# Reading a minibinder interface on phosphinothricin acetyltransferase

The target is phosphinothricin acetyltransferase from a Bacteroidota bacterium, possibly a single domain of it.

Target sequence: MSSIQIREAQVSDAGPITNIYNYYIRETILTFDLDEIGISDFEKKIPTIQKSYPFIVATQNNRVIGYAYASQWKTKAAYKHTAETTIYMNPDDRSKGTGLRLYNALLSSMPLYDLVTAIGGITIPNEASIKLHKKLGFHKVAEFKKVGFKFDEWIDVEYWQKHVG

Starting binder, 81 residues: DAEERYAEIIEEFREELIAFAALLKALLEELKAEGWSEEELEEFRREFRRYVLEEFFEELNEAEEEEEEEEEEEEEEEEEV

Predicted starting complex, target first:
């Protein structure tokens, strides 16, 4: 059995990453995108994000089993040291703790990008994500009620914050 | 034991990554003052980060950490909203 490997994302990872993301679009409330996307979106997003933020993957047996990245929080210049964080695991991943490893690796790399504050959005309910954020040292800073609408349901969002730098 | 080694590596590299971040910032200020172009500064930044991250991920991957805290059966997703 090969071990799990964490590395920077490459443009050639766009296909597997898109497959993971499209699963969450179709099957979950964990993304508010409603329509599946094409591979070209991540082919462009990976290098674009990597100019200023980390974008990493977890792989096993040369298969992408999860990805994570930081991205711009808000466009005004004073926000430049704050980033939002994103993580998705391949739904077929059976390795326990891989999400924790991947997210921890992302957060640990953020100071290298001159980032001080990480913001994570969590669609509710999601006890697994809440536990993950707590374990990584985030704390809840906001709750927005009925801000998403998917699967004919109104969905709340919580925002969680951690200082990384 | 692999668990202890993983935790030690994460903590050690967290401190080093913070130190490397400070070093990178200082180097970029110096190179900018010496007249390097934005394109040259961008390339230096990318090369520096790539080098540091490769070392970090190599050490992390060697730790062979599987699972520790039982946090993980659940699909872990974060979405920016």
């Amino acid at each position: 059995m090969s071990s799990i490997q964490i590395r920077e994302a490459q443009v050639s990872d766009a296909g597997p990453i898109t497959n993971i993301y499209n699963y969450y679009i179709r099957e979950t409330i964990l993304t508010f995108d409603l329509d599946e996307i094409g591979i070209s979106d991540f082919e462009k997003k990976i290098p674009t994000i990597q100019k200023s933020y980390p974008f990493i993957v977890a792989t096993q047996n040369n298969r992408v089993i999860g990805y994570a990245y930081a991205s711009q929080w808000k466009t005004k210049a004073a926000y430049k040291h704050t980033a939002e964080t994103t993580i998705y695991m391949n739904p077929d991943d059976r390795s326990k703790g891989t999400g924790l490893r991947l997210y921890n690796a992302l957060l640990s790399s953020m100071p290298l990008y001159d980032l001080v504050t990480a913001i994570g959005g969590i669609t509710i309910p999601n006890e697994a994500s809440i536990k993950l954020h707590k374990k990584l040292g985030f704390h809840k800073v906001a709750e927005f009620k009925k801000v998403g609408f998917k699967f004919d349901e109104w969905i709340d969002v919580e925002y969680w914050q951690k200082h990384v730098g | 034991d692999a668990e202890e080694r993983y935790a030690e590596i994460i903590e050690e590299f967290r401190e080093e990554l913070i130190a490397f971040a400070a070093l990178l910032k200082a180097l970029l200020e110096e190179l900018k003052a010496e007249g390097w172009s934005e394109e040259e500064l961008e390339e230096f930044r990318r090369e520096f980060r790539r080098y540091v991250l490769e070392e970090f991920f190599e050490e992390l991957n060697e730790a062979e950490e599987e699972e520790e805290e039982e946090e993980e059966e659940e699909e872990e997703e974060e979405e920016e909203v």

The site combines a target helix running from about R101 to Y113 with nearby strand residues, including Q5 to E8. The binder's first helix lies against the helical part, while its second touches both parts and continues into a glutamate-rich tail. Every structure and binding effect described here is computed rather than measured. Below, residues belong to the binder unless they are marked as the target's.

## Around target L112

Problem: Where does the L24→M design land relative to the starting binder?

Solution: On par, by prediction. L24, in the first helix, only grazes target L112. Methionine is similarly hydrophobic and does the same, although the binder shifts on the target. The position seems too peripheral for this exchange to matter, and the starting binder remains the best design so far.

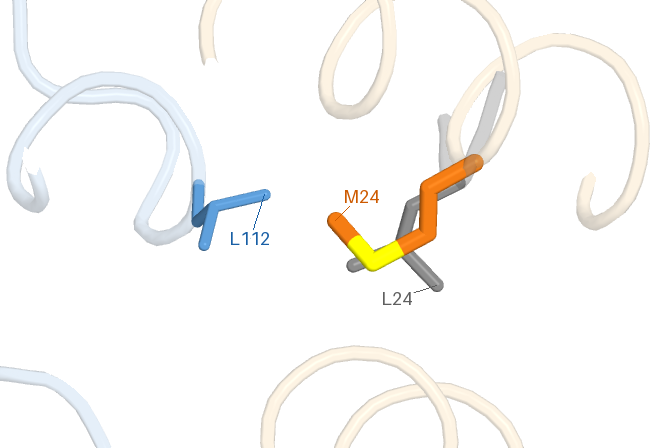
L24→M beside target L112, with the old side chain in gray, the new one in orange and the target in blue. Each close-up shows one of several predicted models, with close polar atoms joined by dashes; the text goes by what most predictions agree on, which may be fewer bonds.

Problem: What is the expected effect of V52→F, L53→W, E72→L and E73→Q, all in the second helix?

Solution: They are expected to diminish binding greatly, and are dropped. F52 rests on target L112 as valine did. L53 lay against target E8, L112 and Y113; the larger W53 leaves target L112, reaches target I56 and S109, and hydrogen-bonds to target Y113. Neither L72 nor Q73 holds a contact.

The binder moves, pulling I18 off target P111 and F56 off target A105 and S108. The added rings may be too bulky to let both helices settle, though no single substitution can be blamed.

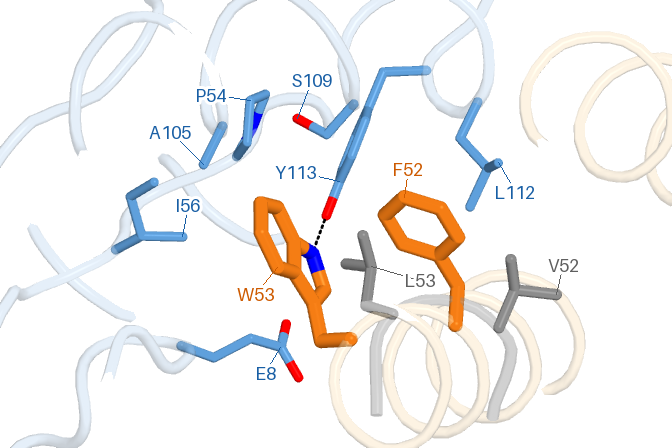
L53→W and V52→F among target E8, I56, S109, L112 and Y113.

Problem: True or false: Y6→F, F48→W, R49→K and E73→K together strengthen predicted binding.

Solution: False; predicted binding gets weaker, so the starting binder stays. F6 still lies on target R101, W48 only brushes target L112 as before, and position 73 remains unengaged. In the second helix, K49 keeps arginine's packing against target L112 and Y113 but loses its hydrogen bond to the backbone of target L112. Lysine's shorter reach may be responsible. The shifted pose also brings R14 near target K162, a potentially repulsive pairing of positive charges.

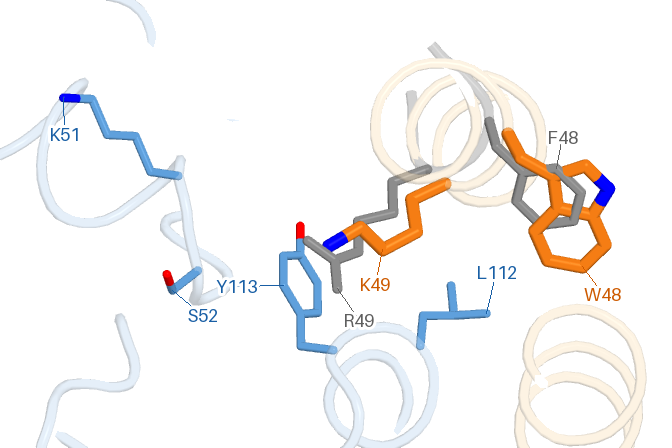
R49→K and F48→W near target K51, S52, L112 and Y113.

## The binder's tail and the target's strands

Problem: Is predicted binding enhanced by E71→L and E77→F?

Solution: No, it is essentially unaltered, and neither is kept. Both put hydrophobic side chains in the acidic tail. Position 71 has no lasting partner before or after, and F77 gives up the contact E77 made with target L30 as the pose changes. That contact probably contributes little.

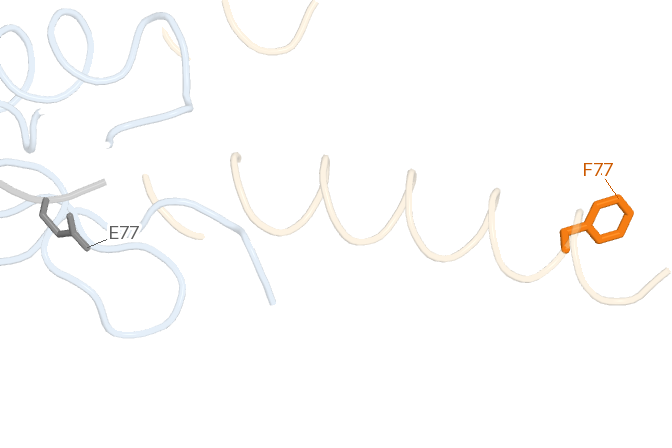
E77→F, with the old binder laid onto the new pose and no target residue near enough to draw.

Problem: Is the design with N61→V, E65→Y, E72→Y and V81→I predicted to strengthen or weaken binding?

Solution: It is predicted to weaken it, and is set aside. N61, in the second helix, hydrogen-bonds to target Q5 and the backbone of target I6. Valine still touches target Q5, but its hydrocarbon side chain cannot make those bonds. Neither tyrosine finds a steady partner. In the altered pose, the terminal I81 gains packing against target M89, G99 and L132, which apparently does not compensate. Losing the amide at position 61 is a plausible cause.

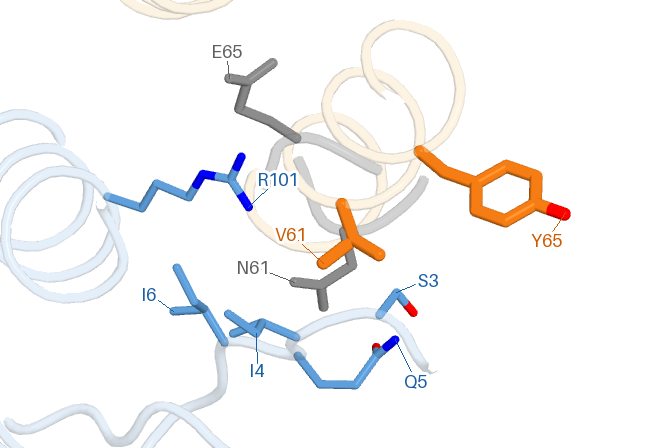
N61→V and E65→Y alongside target S3, I4, Q5, I6 and R101.

Problem: Does E75→N damage the interface?

Solution: No, predicted binding holds at about the same level. E75 hydrogen-bonds to target Y24, whereas the shorter, neutral asparagine has no stable contact once the binder shifts. Here is another tail contact that seems dispensable. The starting binder is still the best design so far.

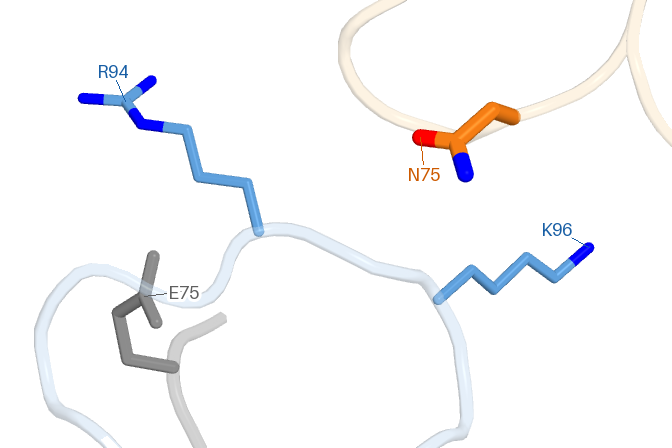
E75→N with target R94 and K96, the old binder laid onto the new pose.

Problem: Where does the design with R14→L, F56→M, F57→I and N61→Q land relative to the best design so far?

Solution: Far below it in predicted binding, so it is discarded. No reliable pose emerges, and only the old contacts can be read. R14 skimmed target S108, F56 covered target A105 and S108, F57 lay on target I6, R7 and I56, and N61 hydrogen-bonded to the target strand. Removing both rings while lengthening the amide may undermine the second helix's fit, but the individual effects are unknown.

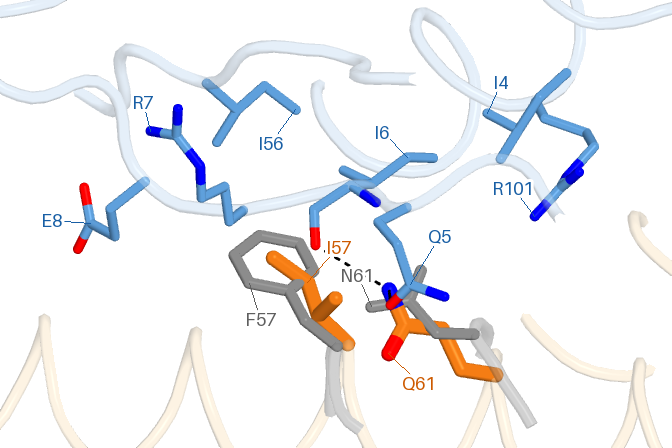
F57→I and N61→Q with target Q5, I6, R7, E8 and I56.

## The end of the target helix

Problem: What is the expected effect of A21→N on binding?

Solution: It is expected to enhance binding, and it is carried forward. A21, in the first helix, offers only a methyl group to target P111 and L112. Asparagine keeps that packing, reaches target D114, and hydrogen-bonds both to it and to the backbone of target P111.

Backbone carbonyls are often exposed where a helix ends, so an amide donor probably suits this spot. The design improves even though its new pose loosens L17 from target S108 and F56 from target A105.

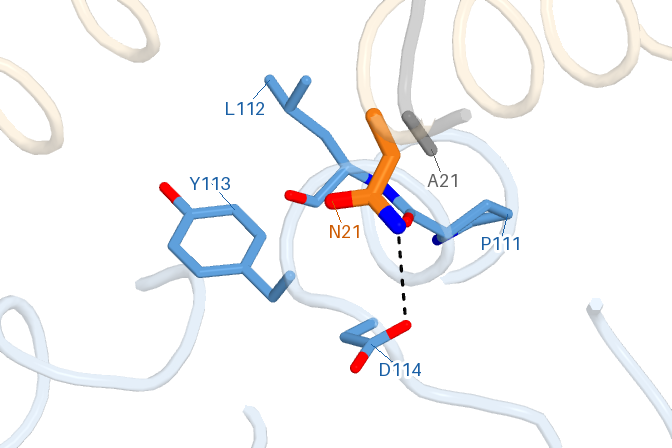
A21→N beside target P111, L112, Y113 and D114.

Problem: True or false: adding L17→A and E65→R strengthens predicted binding.

Solution: True, predicted binding improves, and both join N21. In the current pose, L17 only skims target S108, S109, P111 and L112, whereas alanine sits snugly against target P111 and L112. F13 now meets target S108 and S109, and F56 regains target A105. Meanwhile, R65 loses the hydrogen bonds that E65 had formed with target S3 and Q5.

A smaller residue at position 17 may let the first helix seat better, although the two substitutions are not tested separately.

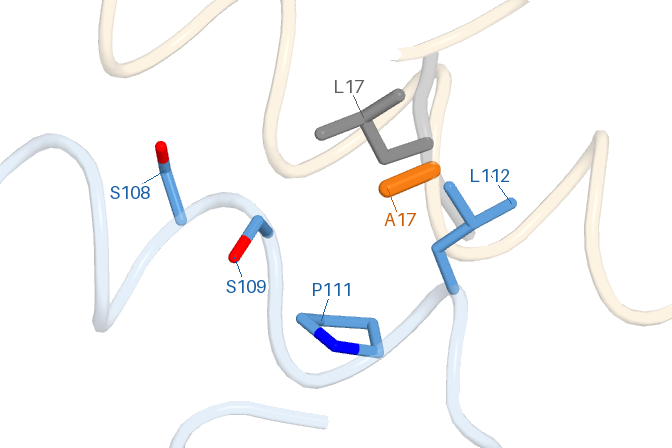
L17→A facing target S108, S109, P111 and L112.

## The middle of the binder's second helix

Problem: Is predicted binding enhanced by K25→R, R50→W, L53→I and F56→I?

Solution: No, it is sharply diminished, and none is kept. R25 preserves the salt bridge to target D114, and W50 hardly reaches target E8, much like R50. I53 trades target Y113 for target S109, while I56 loses the ring's contact with target A105 and finds no replacement.

F13 also leaves target S108 and S109, and N21 no longer packs against target D114. New contacts from F57 to target A105 and from E68 to target R101 do not rescue the design. Isoleucine branches close to the backbone and may be the wrong shape at position 53, position 56 or both.

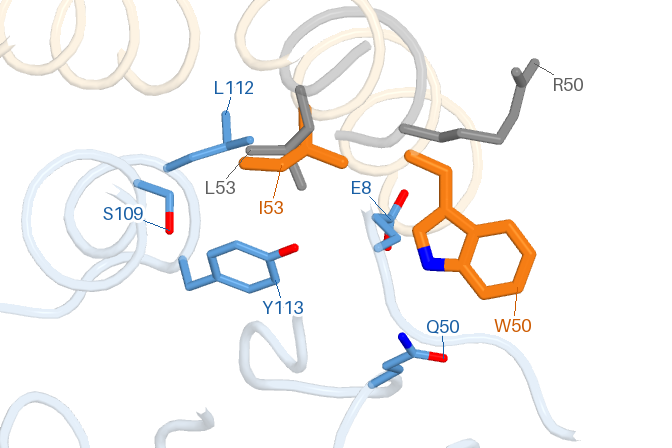
L53→I and R50→W near target E8, Q50, S109, L112 and Y113.

Problem: Are R46→Q and E76→A predicted to strengthen or weaken binding?

Solution: Neither; predicted binding stays about the same, and the pair is left behind. Neither original residue has a steady partner. Q46 just grazes target K51, and A76 stays clear of the target. I10 picks up target A105 without evident benefit. Both substitutions appear to lie outside the working interface.

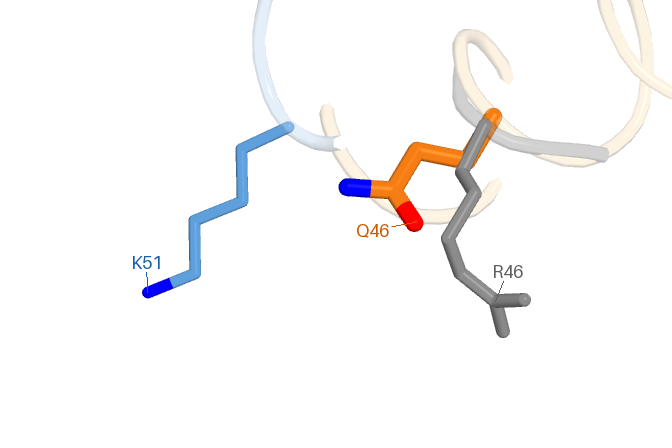
R46→Q near target K51.

Problem: Does F56→Y damage the interface?

Solution: No, modelled binding holds, and the best design so far is unchanged. Phenylalanine rests on target A105, while tyrosine instead hydrogen-bonds to target S108. The added hydroxyl seems to exchange one contact for another of similar worth.

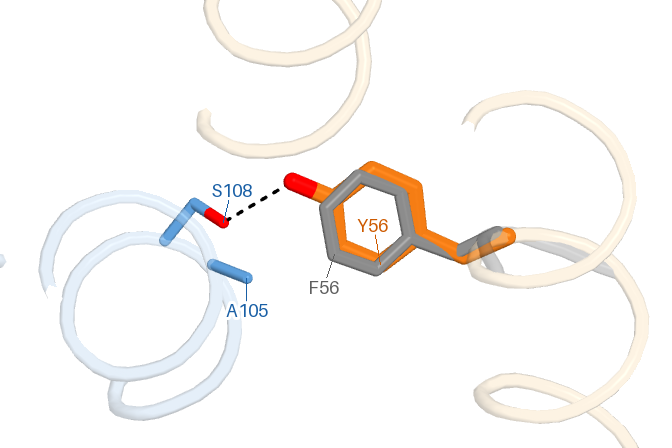
F56→Y beside target A105 and S108.

## Across the target's helix and strands

Problem: Where does the design with I10→F, E43→Q, F56→Y and E64→M land relative to the best design so far?

Solution: Above it, by prediction, and all four are carried forward. In the first helix, I10 touched target N104, while the broader F10 spreads across target R101, N104 and A105. Y56 now hydrogen-bonds to target S108 while keeping target A105. Position 43 remains out of contact.

M64 gives up glutamate's salt bridge to target R101 and its contact with target S3, but its flexible, nonpolar chain lies along target I4, Q5, I6 and R101. L60 gains target I6, and E72 gains target M1. Since F56→Y alone was neutral, the wider packing around positions 10 and 64 is a reasonable explanation, though neither is isolated.

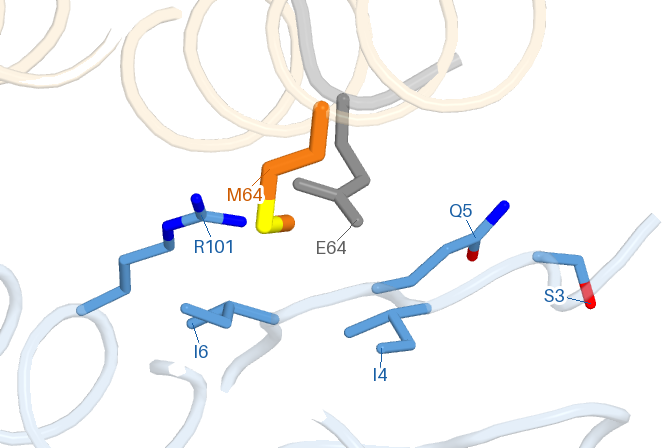
E64→M alongside target S3, I4, Q5, I6 and R101.

Problem: What is the expected effect of F10→W, N21→M, V52→E and Y56→F?

Solution: They are expected to diminish binding greatly, and are dropped. W10 loses target A105. M21 keeps only target L112, giving up target P111 and the hydrogen bond to target D114. E52 still touches target L112, but places a charge against a hydrophobic side chain. F56 lies on target A105 and S108 without tyrosine's hydrogen bond.

A17 also leaves target P111, and R49 loses its bond to the target backbone. Positions 21 and 52 are likely suspects, since phenylalanine and tyrosine performed alike at position 56 earlier.

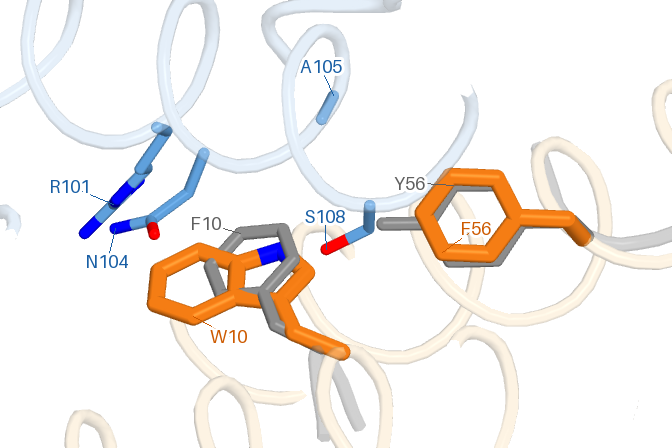
F10→W and Y56→F facing target R101, N104, A105 and S108.

Problem: True or false: F10→A, F48→W, R50→E and L53→V strengthen predicted binding.

Solution: False; predicted binding gets weaker, and none is kept. A10 retains only target N104, and V53 retains only target E8, losing target L112 and Y113. W48 loses its faint touch on target L112, while E50 puts a negative charge near target E8. Y56, L60 and M64 also shed contacts, although F13 and R14 gain some. Reduced hydrophobic coverage and charge repulsion may both contribute.

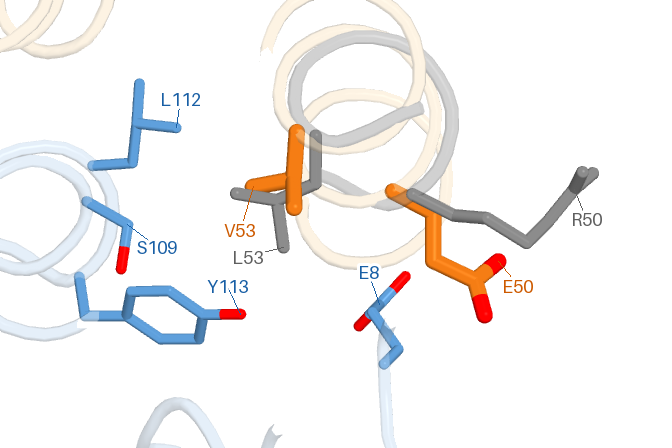
L53→V and R50→E near target E8, S109, L112 and Y113.

## The whole interface

The best design overall carries I10→F, L17→A, A21→N, E43→Q, F56→Y, E64→M and E65→R. Its predicted binding is far better than that of the starting binder, and its interface is modelled with confidence.

Final binder: DAEERYAEIFEEFREEAIAFNALLKALLEELKAEGWSEEELEQFRREFRRYVLEEYFEELNEAMREEEEEEEEEEEEEEEV

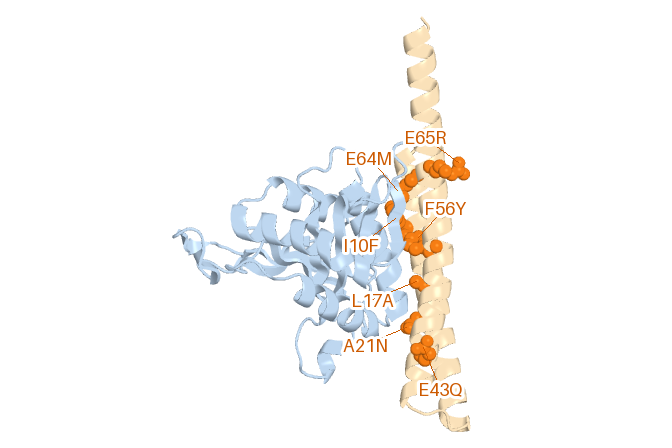
The final complex, with the target in pale blue, the binder in pale orange and side chains that differ from the start as orange spheres.

Along the first helix, the predictions favor phenylalanine at position 10 over target R101, N104 and A105, and a small residue at position 17 against target P111 and L112. They also favor asparagine at position 21, the only gain traced to a single substitution. It hydrogen-bonds to target D114, which also forms a salt bridge with K25.

Along the second helix, the favored designs keep R49 bonded to the backbone of target L112, with hydrophobic V52 and L53 packed against that residue. They have phenylalanine or tyrosine at position 56 near target A105 and S108. F57, L60 and M64 cover the strand around target I6, and the amide of N61 bonds to its backbone.

The tail substitutions offer no clear predicted benefit. With the caution that they were tried in groups, the changes to avoid are replacing L53 with tryptophan, isoleucine or valine, removing the rings at positions 56 and 57, giving up the hydrogen bonds at positions 21, 49 and 61, and placing acidic side chains beside target L112 or E8.